Scientist: The target is a bacterial EthD family reductase: MATTVVLYDRPDDPEKFDEYYFRVHVPLAGRIPGLTRFVVSDGPVSTTGSTPYHLVAELAFDSAEAMRAGMSSPEGIAATEDVANFAQGVTILTFDERVIQRPTDQSRTE
The starting binder is a nanobody: DVQLQESGGGLVQAGGSLRLSCAASGSIGSMLSVGWWRQAPGKEREFVARIYLFGAIELADSVKGRFTISIDSAENTLALQMNRLKPEDTAVYYCFAKGTKEYWGQGTQVTVSS

Co-folded model of the target and the binder:
């Protein structure tokens, strides 16, 4: 599995950001082929760092190859280009997922 | 803040080739897109080519089949290979990088003589 995490900086006008993000951007991003999970932070984002984030989005795919294909599609390009229409700062993190089995998950047969 | 510096421009005869390079002070791999625009005398800047964050490439119709854009992540450089050059390709070529802000180089002159 592969995941893209998008960290949006606090905008000058958070209400305007949210109105556009949910009305315009989310439908565009939701069309990206191969998305298996698309979630956004609900309410304020807390951080221990000095940089405030306004909103965090997670977009998951079955593989790095599926992510590249979806993000390189016309829908993926449209979503990427749309970011500048509402965001004043963005950090994008991409990574492959390594599933960590919890101790209680591995040995439980009851 | 990213600083961009183009190189590789010059004078070339029609049908010839040039390779433009753009060195960046920050990671170009972290931008939403990076690319090339050009401006001929008396005209507005026009799009040439770009690479998006996940590798999708867009080329202007006028350069498809002739120009190739690429990133060398190890060198942190953007390149534009220009083949089968025409006099109408004569322009100042600008490197750009786009996140939520746009960063532009100072430009490099390409002159294609007939």
């Amino acid at each position: 599995m592969a995941t893209t995490v998008v960290l949006y900086d606090r905008p000058d006008d958070p209400e305007k950001f949210d109105e556009y993000y949910f009305r315009v951007h989310v439908p565009l991003a939701g069309r990206i082929p191969g998305l298996t999970r698309f979630v956004v932070s609900d309410g304020p984002v807390s951080t221990t760092g000095s940089t405030p984030y306004h909103l965090v989005a997670e977009l998951a795919f079955d593989s790095a190859e599926a992510m590249r294909a979806g993000m390189s599609s016309p829908e993926g390009i449209a979503a990427t280009e749309d970011v500048a229409n509402f965001a004043q700062g963005v950090t994008i993190l991409t990574f492959d997922e390594r599933v960590i089995q919890r101790p209680t998950d591995q040995s439980r047969t009851e | 803040d990213v600083q961009l510096q183009e190189s590789g421009g010059g004078l070339v005869q029609a049908g010839g080739s040039l390779r433009l390079s753009c060195a960046a002070s920050g990671s170009i791999g972290s931008m939403l897109s990076v690319g090339w625009w050009r401006q001929a005398p008396g005209k507005e800047r026009e799009f040439v080519a770009r690479i998006y964050l996940f590798g999708a490439i867009e080329l202007a119709d006028s350069v498809k089949g002739r120009f190739t854009i690429s990133i060398d992540s190890a060198e942190n450089t953007l390149a534009l290979q220009m083949n089968r050059l025409k006099p109408e390709d004569t322009a100042v070529y600008y490197c750009f990088a786009k996140g939520t802000k746009e960063y532009w180089g100072q430009g490099t002159q390409v002159t294609v003589s007939s």
Where do they meet?

Colleague: On a helical stretch of the target including M71, S72, I77, T80 and E81, and on the neighbouring loop and strands from A87 to T94. The surface is largely nonpolar, with E81 offering a negative charge. All structures and binding effects here come from computation rather than measurement.

Numbering is sequential along each chain. Residues 67 to 94 below are the target's, and the others under discussion are the nanobody's. Each trial modifies the template, the best design so far, and is compared with it.

Scientist: What does F54R/E58S/T100S do? F54 rests on M67 and M71, and E58 has no steady partner. T100 lies along A87 to V90, hydrogen-bonding to the Q88 backbone.

Colleague: It is predicted to diminish binding sharply, and no reliable pose emerges. Putting a charge against methionines may be costly, but the substitutions cannot be separated.

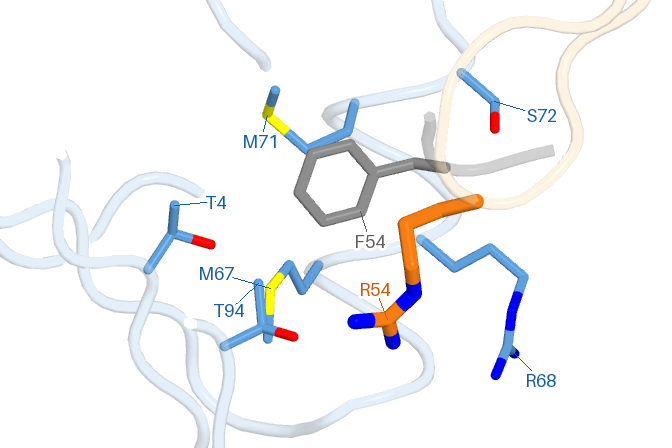
F54R, overlaid on the template's pose near M67 and M71, with the old side chain gray, the new one orange and target residues blue. Throughout, dashed lines are the polar contacts of just the one model drawn; the text goes by what most predictions agree on, which may be fewer bonds.

Scientist: And G29S/I57K/T100V? Of these, only T100 steadily touches the target.

Colleague: Predicted binding is about unchanged, so the template stays. S29 and K57 find no partners. V100 keeps A87, Q88 and G89 but lacks threonine's hydroxyl, suggesting that the hydrogen bond is dispensable.

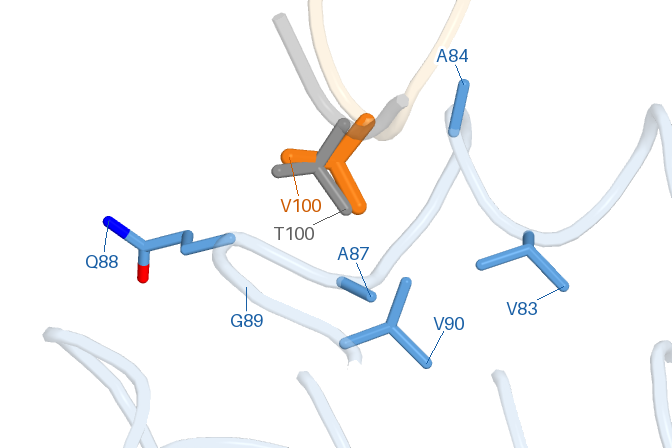
T100V beside target A87, Q88 and G89.

Scientist: What about L53W/E58K/T100L? L53 sits against I92, E58 is free, and T100 follows the target's loop.

Colleague: Expected affinity stays level, and nothing is carried forward. W53 hydrogen-bonds to T80 and touches I92 and T94, K58 meets I77, L100 reaches V83, and F54 adds S72. The extra contacts don't explain the flat result.

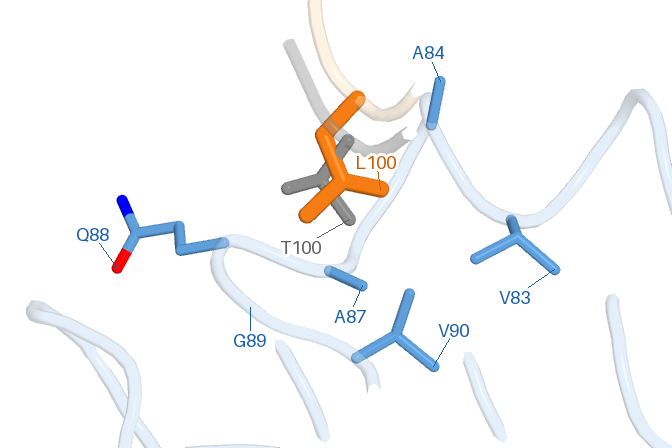
T100L with target V83 and A87 to V90.

Scientist: Take Y52L/L53I/A56I. Y52 touches I77 and hydrogen-bonds to E81, L53 meets I92, and A56 lies against S72 and I77.

Colleague: A large drop in affinity is expected, with no dependable pose. Branched side chains may fit poorly so near the helix, though no single substitution can be blamed.

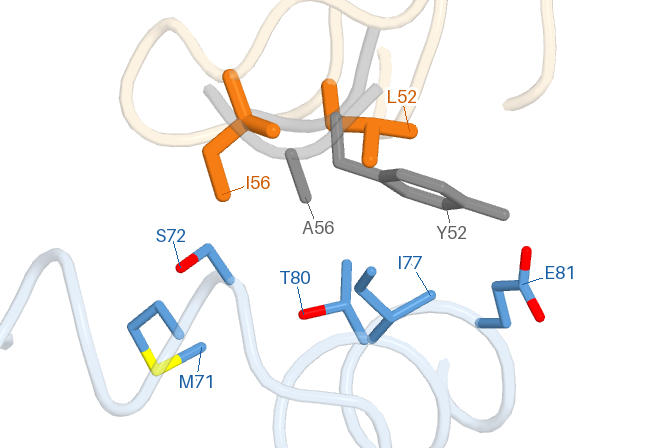
A56I and Y52L near target S72, I77 and E81.

Scientist: How does F54M fare alone, replacing the ring on M67 and M71?

Colleague: It is predicted to diminish binding. M54 keeps M71 but loses M67. Methionine is also hydrophobic, so the ring's broad, rigid face probably matters.

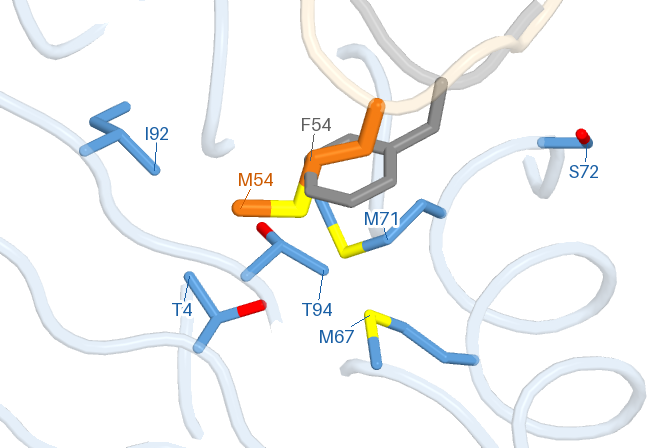
F54M near target M67 and M71.

Scientist: And T100L alone, replacing the threonine bonded to the Q88 backbone?

Colleague: This is predicted to boost binding, and it becomes the template. Leucine covers A87 to V90 and extends to V83, and that nonpolar reach apparently outweighs the lost hydrogen bond. Elsewhere, L32 leaves V83, L53 loosens from I92, and Y52 loses its bond to E81. The earlier L53W/E58K pair presumably masked the benefit.

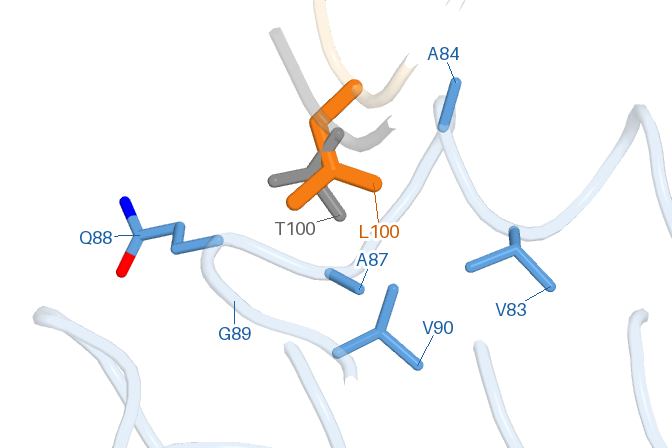
T100L beside target V83, Q88 and V90.

Scientist: What happens with L32F/R50K/Y52G? L32 touches T80, R50 forms a salt bridge with E81, and Y52 lies on I77 and E81.

Colleague: The combination is expected to reduce affinity. F32 spreads over T80, V83 and V90, and K50 keeps the bridge, but G52 has no steady contact. Removing tyrosine with nothing to replace its packing may be the cost.

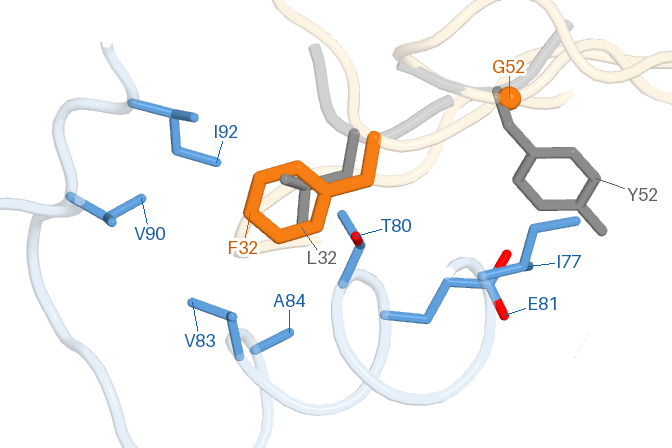
L32F and Y52G near target I77, T80, V83 and V90.

Scientist: Suppose R50K is made alone, at the bridge to E81.

Colleague: Binding is predicted to hold steady, and the template is unchanged. K50 only grazes E81, so a firm bridge seems unnecessary in this setting.

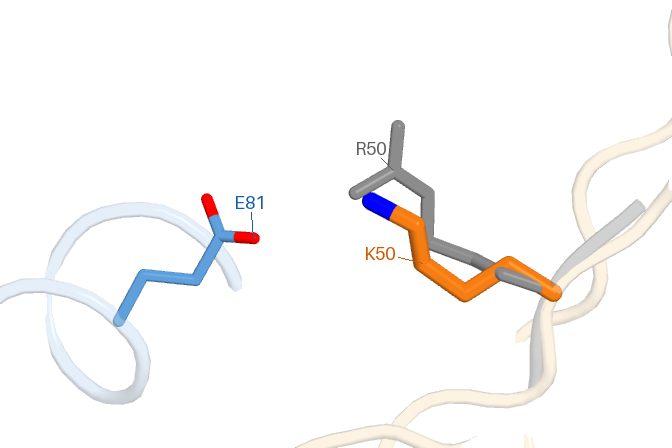
R50K beside target E81.

Scientist: How about L32V/L53I/K98Y? L32 rests on T80, L53 brushes T80 and I92, and K98 brushes E81 and A84.

Colleague: These are predicted to diminish binding greatly. V32 touches T80 and E81, I53 remains marginal, and Y98 meets A84 and hydrogen-bonds to the E81 backbone. L100 loses V83, which may contribute, but the contacts hardly explain so large a fall.

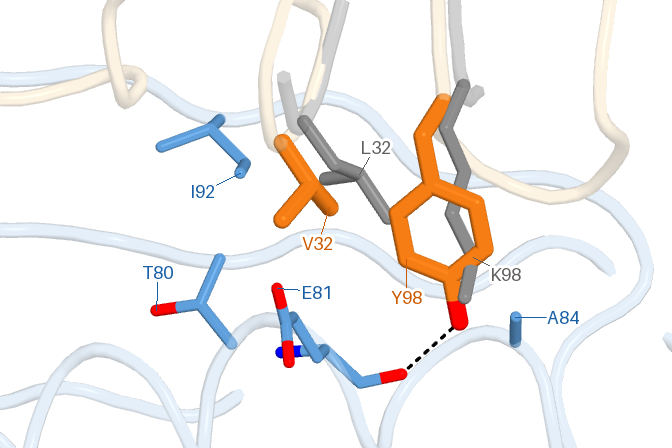
L32V and K98Y near target T80, E81 and A84.

Scientist: And L32F/R50K/K98Q? Again L32 is on T80, R50 bridges to E81, and K98 skims E81 and A84.

Colleague: This set is expected to enhance affinity, and all three substitutions enter the template. F32 covers T80, V83 and V90, while K50 and Q98 have no steady partners. The ring filling a nonpolar patch is a plausible cause, although K98Q could contribute.

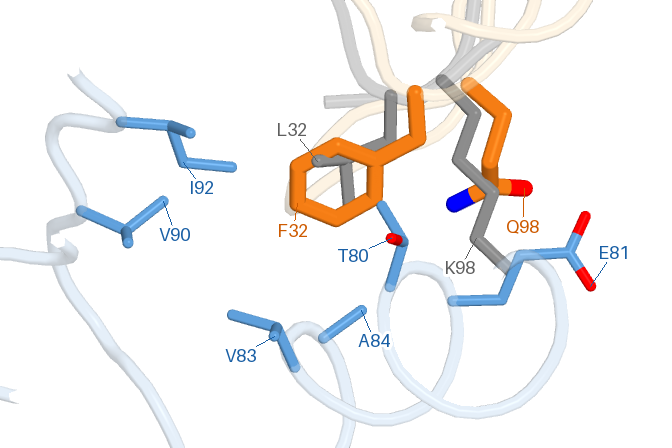
L32F and K98Q with target T80, V83, A84 and V90.

Scientist: What of Y52G/A56G/E58I? Y52 now touches I77, A56 touches S72, and E58 remains free.

Colleague: Together they are predicted to boost binding, giving a new template. The glycines barely reach the helix, while I58 settles on P74 and I77. F32 adds E81 and A84, S33 hydrogen-bonds to E81, and L100 gives up V83, A84 and V90.

Trimming CDR2, the second binding loop, probably lets the nanobody reseat. I58 may also replace tyrosine's packing on I77, something the earlier Y52G design lacked.

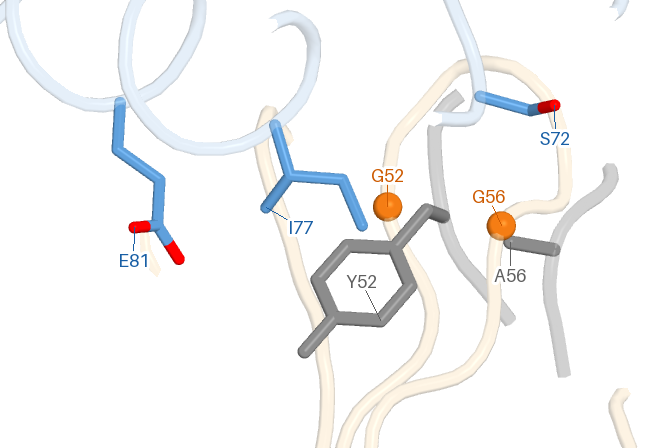
A56G and Y52G facing target S72, I77 and E81.

Scientist: What does G56A do? That glycine just brushes S72 and I77.

Colleague: That one methyl group is expected to reduce affinity severely. A56 meets S72 and L100 regains V83 and V90, but F32 loses E81 and A84, and S33 no longer rests on E81. Alanine may prop the nanobody away or disfavor a backbone shape open to glycine.

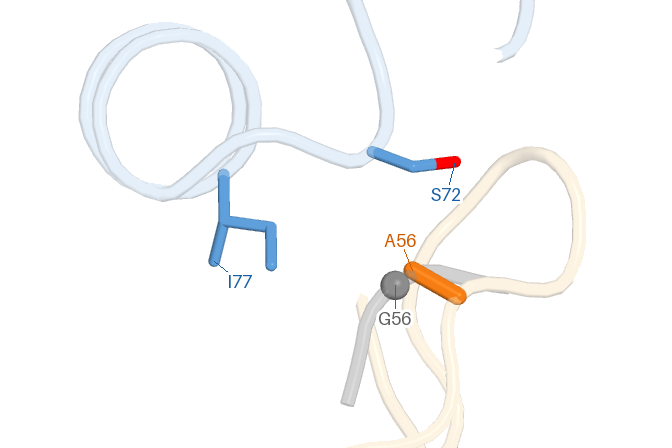
G56A beside target S72 and I77.

Scientist: Consider F32N/G99T/L100V. F32 spans T80, E81, V83, A84 and V90, G99 skims A84, and L100 touches A87 and G89.

Colleague: The prediction is for much diminished binding. N32 retains only T80, T99 still skims A84, and V100 touches A87 and Q88. Q98 gains A84, while I58 loses P74. Losing the ring's coverage is a likely cause, though it is not isolated.

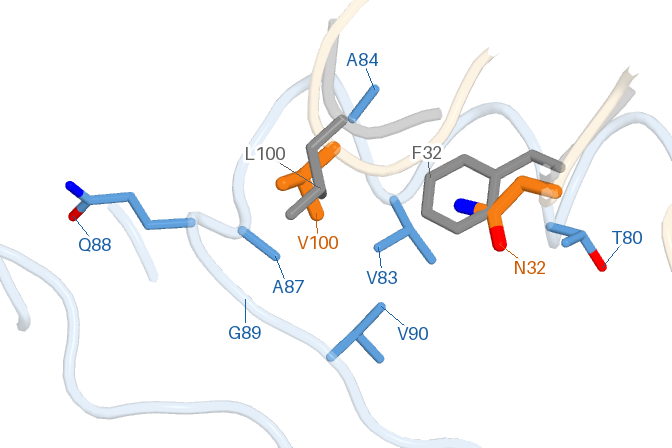
L100V and F32N near target T80, V83, A87 and Q88.

Scientist: And G52L, where glycine hardly reaches I77?

Colleague: Leucine is expected to reduce affinity steeply. It lies against S72 and I77, L53 regains I92, and L100 recovers V83 and V90. Yet F32 again loses E81 and A84, and the S33 hydrogen bond disappears. As with G56A, added bulk seems to undo the closer seating around E81.

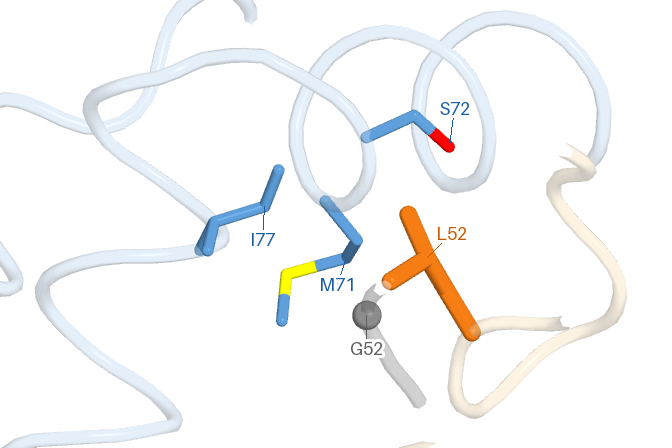
G52L near target S72 and I77.

Scientist: How does F32W/K50R/L53K fare? F32 covers the patch around V83, K50 bridges to E81 in this template, and L53 touches T80.

Colleague: A heavy loss of binding is predicted, without a trustworthy pose. Tryptophan may be too large, or K53 may bury a charge. The contacts cannot settle it.

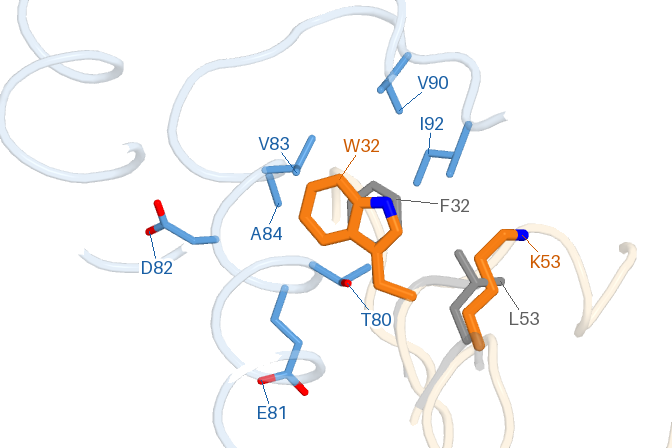
F32W and L53K overlaid on the template's pose near target T80, V83 and I92.

Scientist: And F32N/K50Y/G52A? F32 holds that same patch, K50 pairs with E81, and G52 grazes I77.

Colleague: Expected affinity is greatly reduced, and no credible pose appears. The set removes the ring at 32 and the charge at 50 while adding bulk at 52, and any of these could matter.

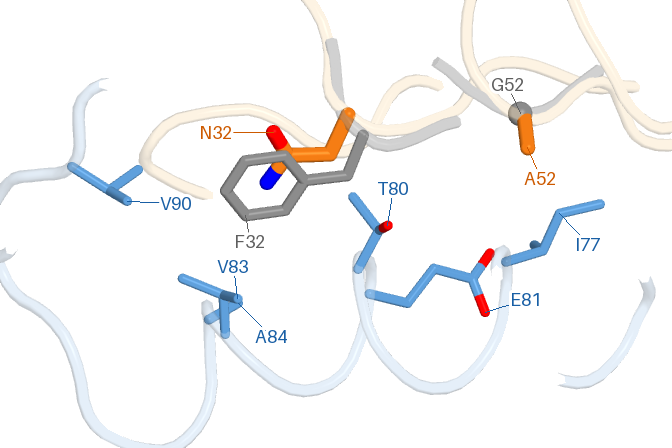
F32N and G52A overlaid on the template's pose near target I77, T80 and V83.

Scientist: Which design comes out best overall?

Colleague: The one carrying L32F/R50K/Y52G/A56G/E58I/K98Q/T100L, predicted to bind far better than the start, with a confidently modelled interface: DVQLQESGGGLVQAGGSLRLSCAASGSIGSMFSVGWWRQAPGKEREFVAKIGLFGGIILADSVKGRFTISIDSAENTLALQMNRLKPEDTAVYYCFAQGLKEYWGQGTQVTVSS

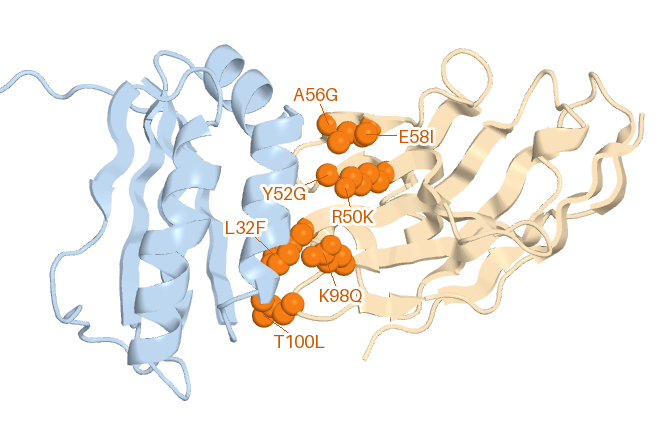
The final complex, with the target pale blue, the nanobody pale orange and side chains that differ from the start as orange spheres.

Scientist: So what does this target want from a binder?

Colleague: The predictions favor nonpolar coverage with room for a close approach. Phenylalanine at 32 covers T80, E81, V83, A84 and V90, and phenylalanine at 54 lies on M71, S72 and T94. Aliphatic side chains complete the surface: L53 on T80, I58 on P74 and I77, and L100 on A87 and G89. E81 is the polar focus, with a salt bridge from K50, a hydrogen bond from S33 and another to its backbone from Q98, though their individual worth is uncertain.

With I58 present, the predictions favor glycine at both 52 and 56, even though larger residues there make more contact of their own. They argue against adding bulk at those positions, against trading away the ring at 54 and, less directly, against a small or polar residue at 32.